The binder covers a patch of short strands, loops and helical turns on a nucleic acid-binding domain protein from Leptospira interrogans. The binder itself is a helical miniprotein of 81 residues.

Target sequence: MEDSKPLSVSEVTRIIKNLISGSKDLKNIWVRGEISNYSKASSGHIYFSLKDAGSLIRCTFFNYSNKNYSGKPLSDGKEIQVYGTITLYEAGGSYNLNVTRVEELGQGDILLQIEKLKQKLAVEGIFDPEKKEEFHLFQKR

Starting binder sequence: NEEEEEEEEEKEIRFVVHVPANQLREALEEGDEDRAREKLEHMRIAMLSYKSLSGRRFFLEVLKKKDPEAYEAFIRFLREQ

The patch is rich in aromatic side chains: the target's His45, Tyr47 and Tyr89 lie on strands, Phe62 in a loop and Tyr64 on a helical turn. All structures and effects described here are computed, and none has been confirmed by experiment. Mutations are always in the binder, and each variant is built on and compared with the running best, initially the starting design.

## Variant 1: positions 20 and 49

Q: What does P20K+S49Y do, with mutations in the first and second helices?

A: It is predicted to weaken binding greatly and is dropped. Binder Pro20 only grazes target Tyr64, while Ser49 rests against target Ser43. The variant has no reliable placement, so its contacts are unknown. A tyrosine may be too bulky beside the target's loop, but the lysine could also be responsible.

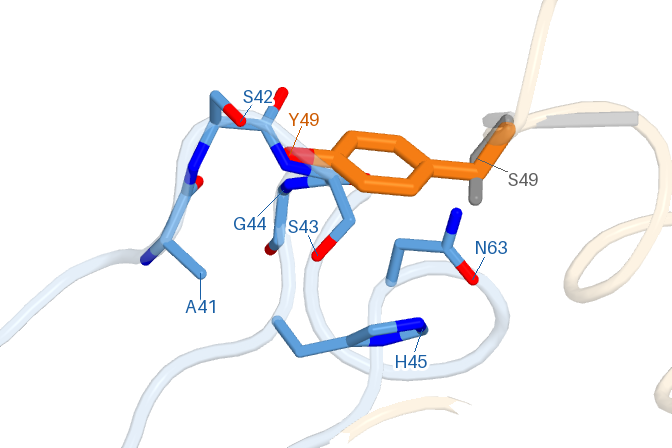
S49Y, overlaid on the earlier pose near target Ser43 and His45, with the old side chain gray, the new one orange and target residues blue. Dashes in these pictures mark polar contacts in a single prediction; the text follows the consensus of the predictions, so the two can differ.

## Variant 2: position 46

Q: How does A46Q, in the second helix, fare?

A: It comes out far behind in the prediction and is discarded. Binder Ala46 sits against the ring of target Tyr64, and with glutamine there the complex cannot be modelled with confidence. Since this is the only mutation, a reasonable inference is that a long, polar side chain fits poorly in this spot.

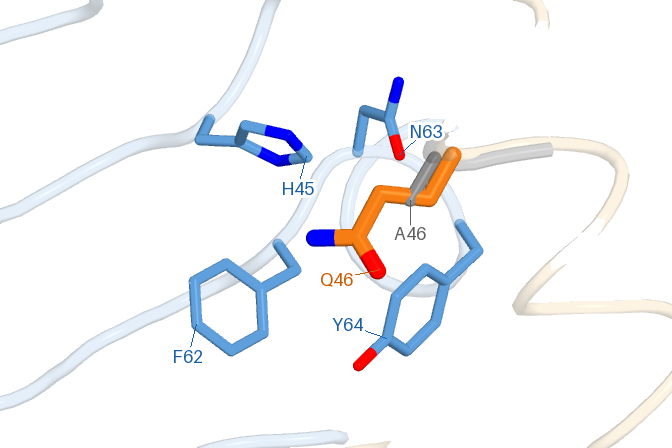
A46Q, overlaid on the earlier pose near target His45, Phe62 and Tyr64.

## Variant 3: position 50

Q: What follows from Y50F, in the loop after the second helix?

A: The predicted effect is positive, and this becomes the running best. Phenylalanine lies against target Ser43 just as tyrosine did, so the hydroxyl appears dispensable. Binder Ser49 gains a hydrogen bond to target His45, while binder Phe15 loses touch with target Phe62 and binder His18 loses its hydrogen bond to the backbone of target Leu88. These mixed shifts do not clearly explain the gain.

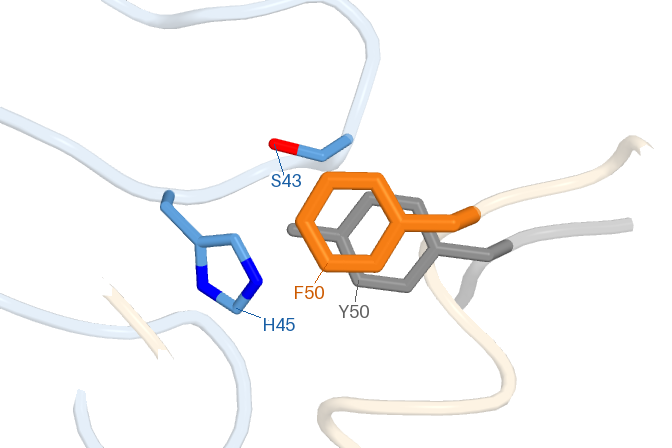
Y50F beside target Ser43 and His45.

## Variant 4: positions 18 and 46

Q: What happens when H18Y+A46M enlarges a side chain on each of the first two helices?

A: The predicted effect is strongly negative, and neither mutation is kept. Binder His18 leans on target Tyr89 and Ala46 on target Tyr64, but the variant yields no trustworthy arrangement. Methionine is long, like glutamine, so crowding at position 46 is plausible. The new tyrosine may also contribute.

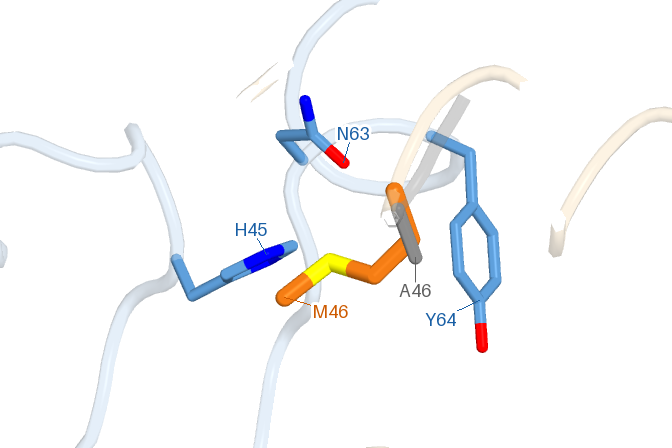
A46M, overlaid on the earlier pose near target His45, Asn63 and Tyr64.

## Variant 5: positions 15, 16 and 42

Q: How does F15L+V16E+H42V compare, with two mutations in the first helix and one in the second?

A: It falls far behind in the prediction and is set aside. In the running best, binder Phe15 nestles among target Tyr47, Thr60, Tyr89 and Asn96, Val16 meets target His45 and Phe62, and His42 meets target Tyr64. The variant's placement is uncertain. Removing an aromatic ring and putting a charge against the target's rings could both be costly, though no single mutation can be blamed.

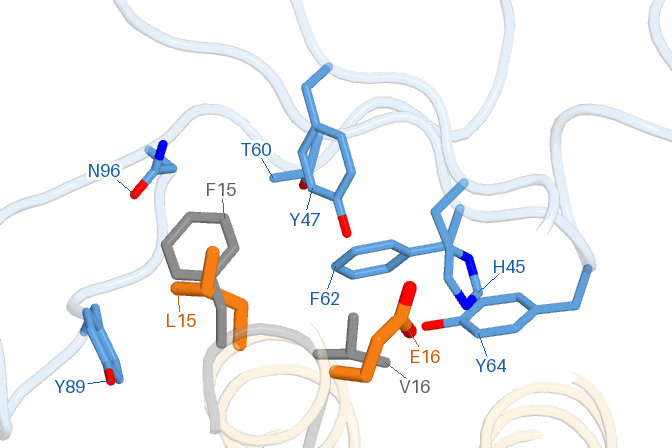
F15L and V16E, overlaid on the earlier pose near target His45, Tyr47, Phe62 and Tyr89.

## Variant 6: positions 12 and 49

Q: What is the effect of E12Y+S49A, in the first and second helices?

A: Binding is predicted to weaken sharply, so the running best stands. Binder Glu12 hydrogen-bonds to target Ser43 and Tyr47, and Ser49 to target His45. No dependable pose emerges for the variant. Tyrosine is unlikely to reproduce the carboxylate's bonding geometry and alanine has no hydroxyl, but their effects cannot be separated.

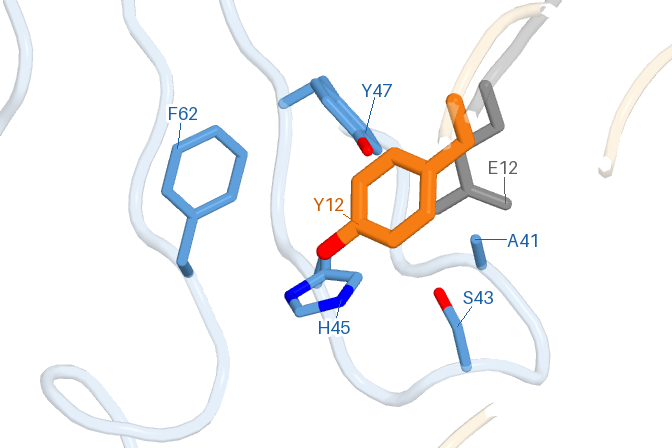
E12Y, overlaid on the earlier pose near target Ser43, His45 and Tyr47.

## Variant 7: positions 23, 45 and 66

Q: What does Q23G+I45V+K66S do by shortening a side chain on each of three helices?

A: Its predicted effect is heavily negative, and it is dropped. Binder Val45 still touches target Tyr64, as isoleucine did. Gly23 loses the hydrogen bond to target Asn98, and Ser66 loses the salt bridge to target Glu90, along with an unfavorable approach to target Lys17. Binder Phe15 regains target Phe62. The lost polar contacts, or glycine loosening the helix, might account for the decline.

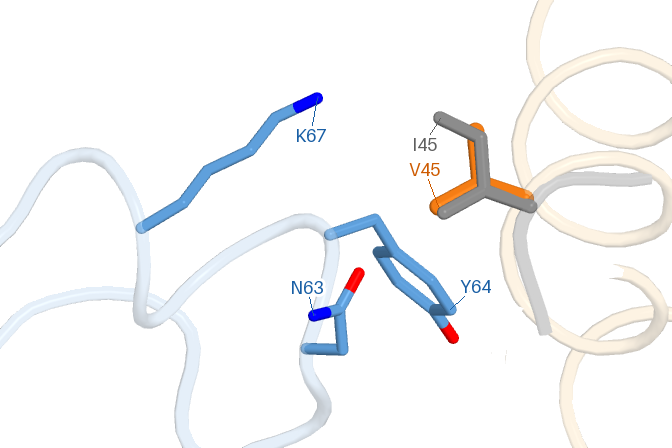
I45V beside target Asn63, Tyr64 and Lys67.

## Variant 8: positions 14 and 20

Q: How does R14V+P20T, within the first helix, turn out?

A: It comes out about level in the prediction and is not adopted. Binder position 14 only brushes target Tyr89 before and after, and Thr20 skims target Phe62 and Tyr64, much as proline skimmed Tyr64. Contacts shift elsewhere, including a new salt bridge from binder Glu30 to target Lys27, with no net benefit. Both mutated positions seem peripheral.

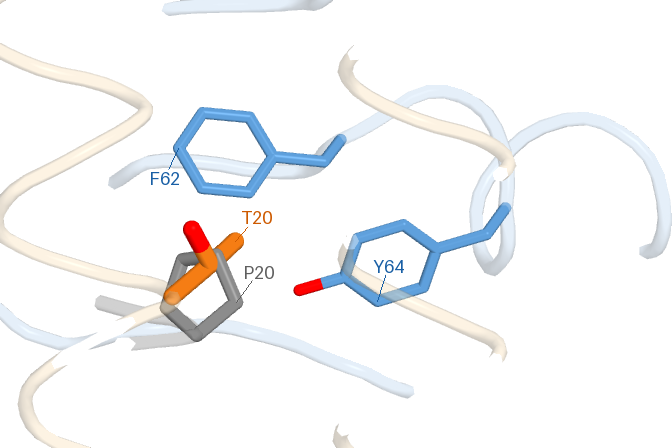
P20T beside target Phe62 and Tyr64.

## Variant 9: position 26

Q: What comes of E26D, late in the first helix?

A: Predicted binding is essentially unchanged, and the running best stays. Binder Glu26 formed a salt bridge with target Lys27 in the starting design, but by now it only grazes that residue and Ser21. The shorter aspartate makes no lasting contact, so there was probably little to lose.

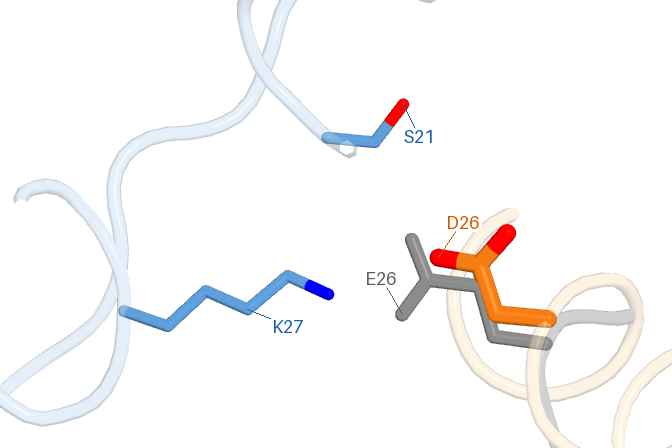
E26D near target Ser21 and Lys27.

## Variant 10: positions 26 and 46

Q: How does E26L+A46V fare, with a branched hydrophobic residue in each of the first two helices?

A: It is predicted to strengthen binding, and both mutations are carried forward. Binder Leu26 settles against target Ser21, and Val46 reaches target His45 and Phe62 as well as Tyr64. Compact valine apparently fits where glutamine did not. Binder Asn22 gains a hydrogen bond to the backbone of target Leu88, Val16 trades target His45 for Tyr47, and Phe15 loses target Thr60. Either mutation could supply the gain.

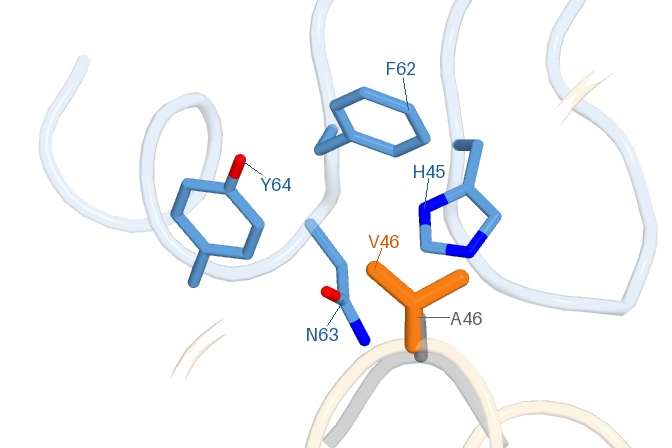
A46V among target His45, Phe62 and Tyr64.

## Variant 11: positions 15 and 20

Q: What does F15Q+P20L, in the first helix, do to the design?

A: It lands far behind in the prediction and is discarded. Binder Phe15 touches target Tyr47, Tyr89 and Asn96, whereas glutamine retains only Tyr47. Leu20 picks up target Phe62, and binder Gln23 and Glu30 gain polar contacts with target Asn98 and Lys27, respectively. These additions do not compensate, which suggests that the broad phenyl ring matters, although its loss is not tested alone.

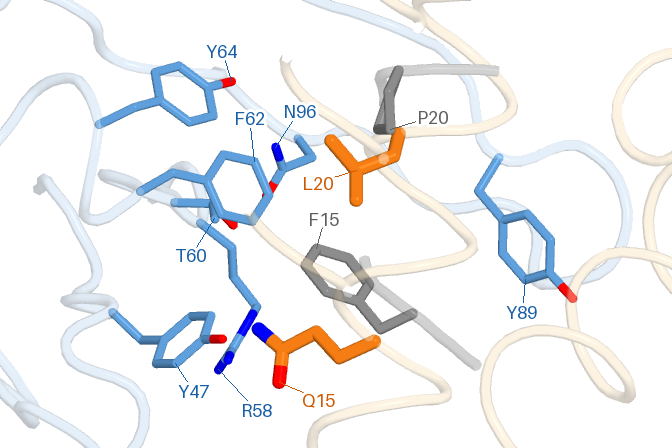
F15Q and P20L near target Tyr47, Phe62, Tyr89 and Asn96.

## Variant 12: positions 15, 23 and 46

Q: What is the result of F15L+Q23K+V46L, spread over the first two helices?

A: The predicted effect is strongly negative, and the variant goes no further. Binder Gln23 has only marginal contact with target Asn98, but Phe15 and Val46 each lie among aromatic target residues. The new complex is too uncertain to read. Leucine may be too small at position 15, too large at 46, or both.

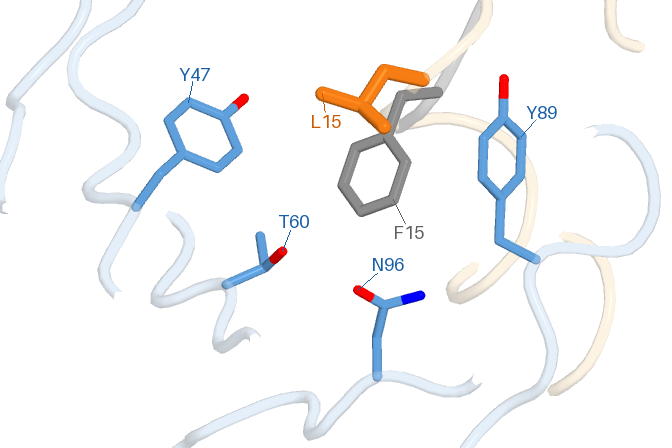
F15L, overlaid on the earlier pose near target Tyr47, Thr60, Tyr89 and Asn96.

## Variant 13: positions 12 and 50

Q: How does E12K+F50E compare, reversing a charge in the first helix and adding one in the loop?

A: It is predicted to weaken binding severely and is not kept. Binder Glu12 accepts hydrogen bonds from target Ser43 and Tyr47, a role lysine cannot fill. Glutamate at position 50 removes the ring that covers target Ser43. With no credible pose for the variant, either change remains a possible cause.

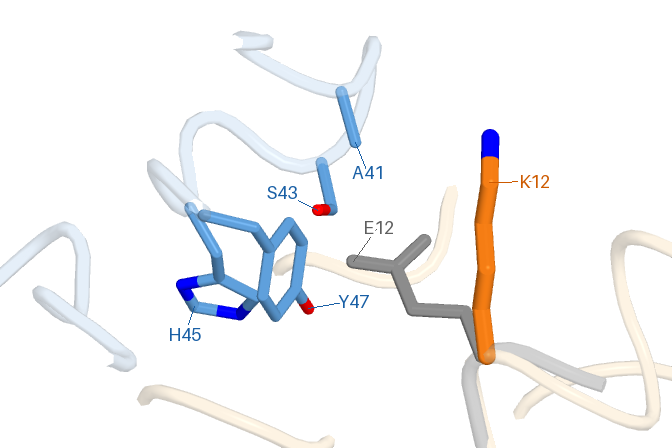
E12K, overlaid on the earlier pose near target Ser43, His45 and Tyr47.

## Variant 14: positions 15, 18 and 20

Q: What happens with F15Q+H18S+P20L, all in the first helix?

A: The variant trails far behind in the prediction and is dropped. Binder Ser18 keeps histidine's contact with target Tyr89, Leu20 again reaches target Phe62, and Glu30 pairs with target Lys27. Gln15, however, holds no stable contact at all. This again points toward the missing ring, though P20L accompanies F15Q both times.

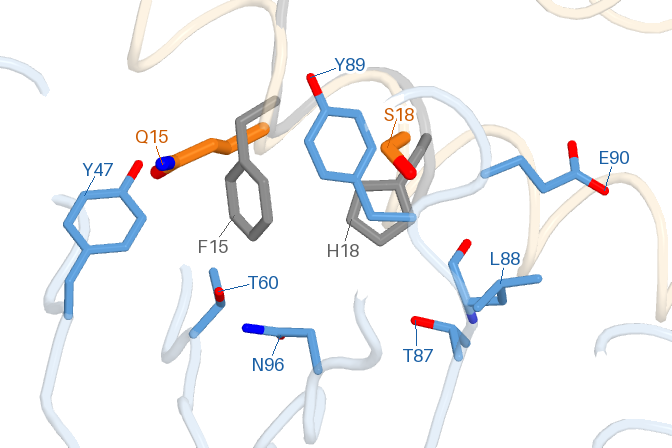
F15Q and H18S near target Tyr47, Thr60, Tyr89 and Asn96.

## Variant 15: positions 35, 46 and 49

Q: What does R35G+V46A+S49G do by trimming side chains along the second helix?

A: It comes out ahead in the prediction and becomes the running best. Binder position 35 has no steady target contact either way. Gly49 gives up serine's hydrogen bond to target His45, and Ala46 keeps target Tyr64 while losing valine's wider packing. In exchange, the backbone of binder Ala46 hydrogen-bonds to target His45, and that of Ile45 to target Asn63.

Smaller side chains may let the helix sit closer, though no mutation is isolated. The first helix shifts its contacts too: binder Phe15 and Val16 recover target Thr60 and His45, respectively, while Val16 leaves target Tyr47, Asn22 leaves Leu88 and Leu26 leaves Ser21.

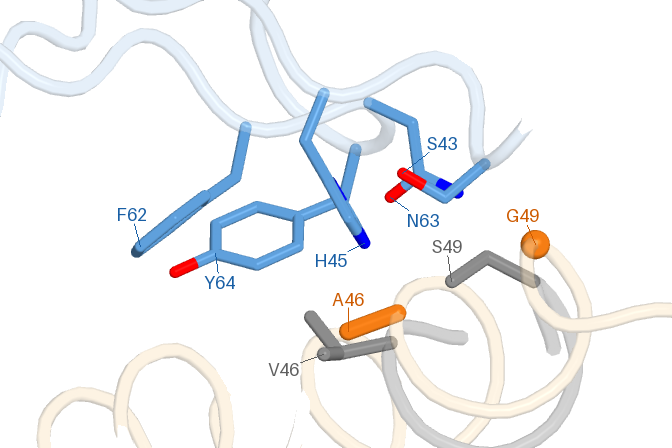
V46A and S49G near target Ser43, His45, Asn63 and Tyr64.

## Variant 16: positions 12, 46 and 50

Q: How does E12S+A46M+F50L fare, across the first two helices and the loop?

A: Its predicted effect is sharply negative, and it is set aside. Binder Glu12 bonds to target Ser43 and Tyr47, Ala46 lies close to target His45 and Tyr64, and Phe50 covers target Ser43 and His45. The variant cannot be placed reliably. Serine may be too short, methionine too long or leucine a poor substitute for the ring.

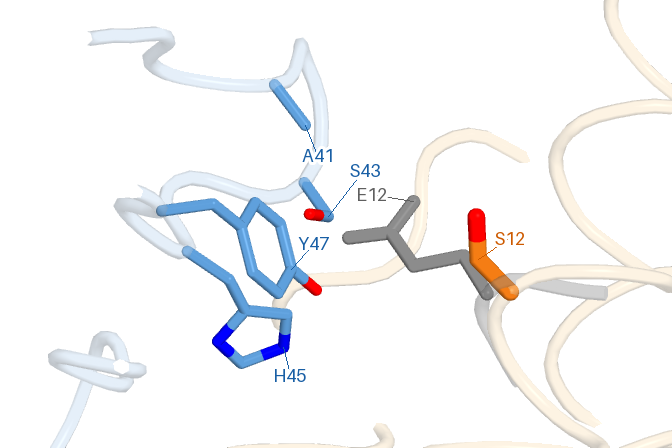
E12S, overlaid on the earlier pose near target Ser43, His45 and Tyr47.

## Variant 17: positions 22 and 42

Q: What is the effect of N22D+H42N, in the first and second helices?

A: It is predicted to strengthen binding, and both mutations are kept. Binder Asn22 was hydrogen-bonded to target Lys17, and the similarly sized aspartate turns this into a salt bridge. Asn42 rests on target Tyr64, as histidine did. The charge pairing is the likelier explanation, but H42N may share the credit.

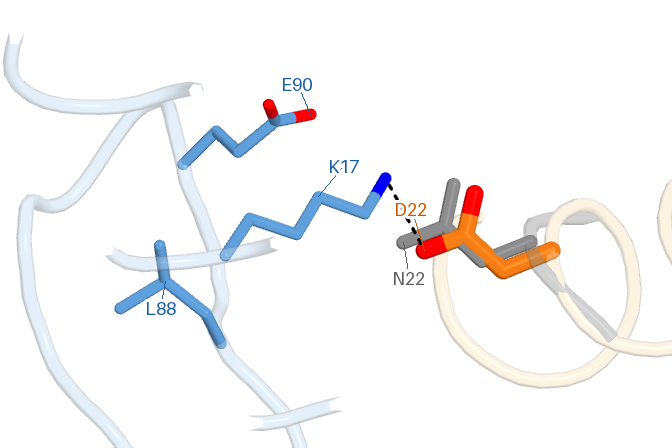
N22D near target Lys17, Leu88 and Glu90.

## What this target wants

Variant 17 is the best design overall and comes out far ahead of the start in the prediction, with a confidently modelled interface. It carries N22D+E26L+R35G+H42N+S49G+Y50F, with position 46 back at alanine.

Final binder sequence: NEEEEEEEEEKEIRFVVHVPADQLRLALEEGDEDGAREKLENMRIAMLGFKSLSGRRFFLEVLKKKDPEAYEAFIRFLREQ

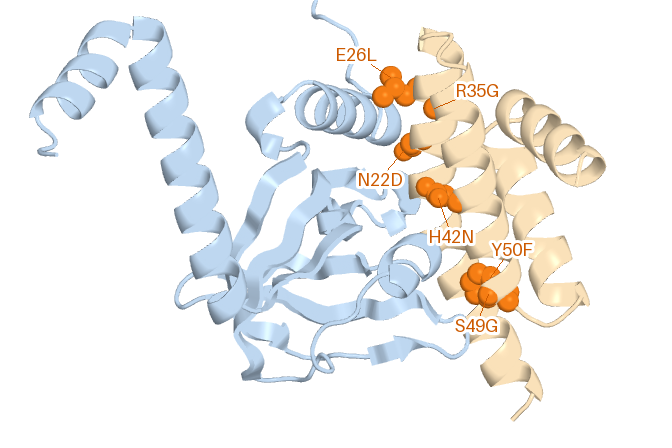
The whole final complex, with the target pale blue, the binder pale orange and side chains that differ from the start as orange spheres.

On the binder's first helix, the predictions favor Glu12 for hydrogen bonds to target Ser43 and Tyr47, and Phe15 for packing among target Tyr47, Thr60, Phe62, Tyr89 and Asn96. Every variant replacing either does much worse, though always with other mutations present. The binder's compact Val16 and Val19 cover target Phe62, His18 meets target Tyr89, and an acidic residue at 22 complements target Lys17.

On the second helix, binder Asn42, Ile45 and Ala46 surround target Tyr64. The predictions favor alanine or valine at position 46, and the best design pairs alanine with Gly49, bringing its backbone within bonding reach of target His45 and Asn63. In the following loop, they favor phenylalanine over tyrosine at position 50, against target Ser43 and His45.

The clearest thing to avoid is a long side chain at binder position 46. With less certainty, the predictions also disfavor bulk at 49, charge at 16, and losing the carboxylate at 12 or the rings at 15 and 50.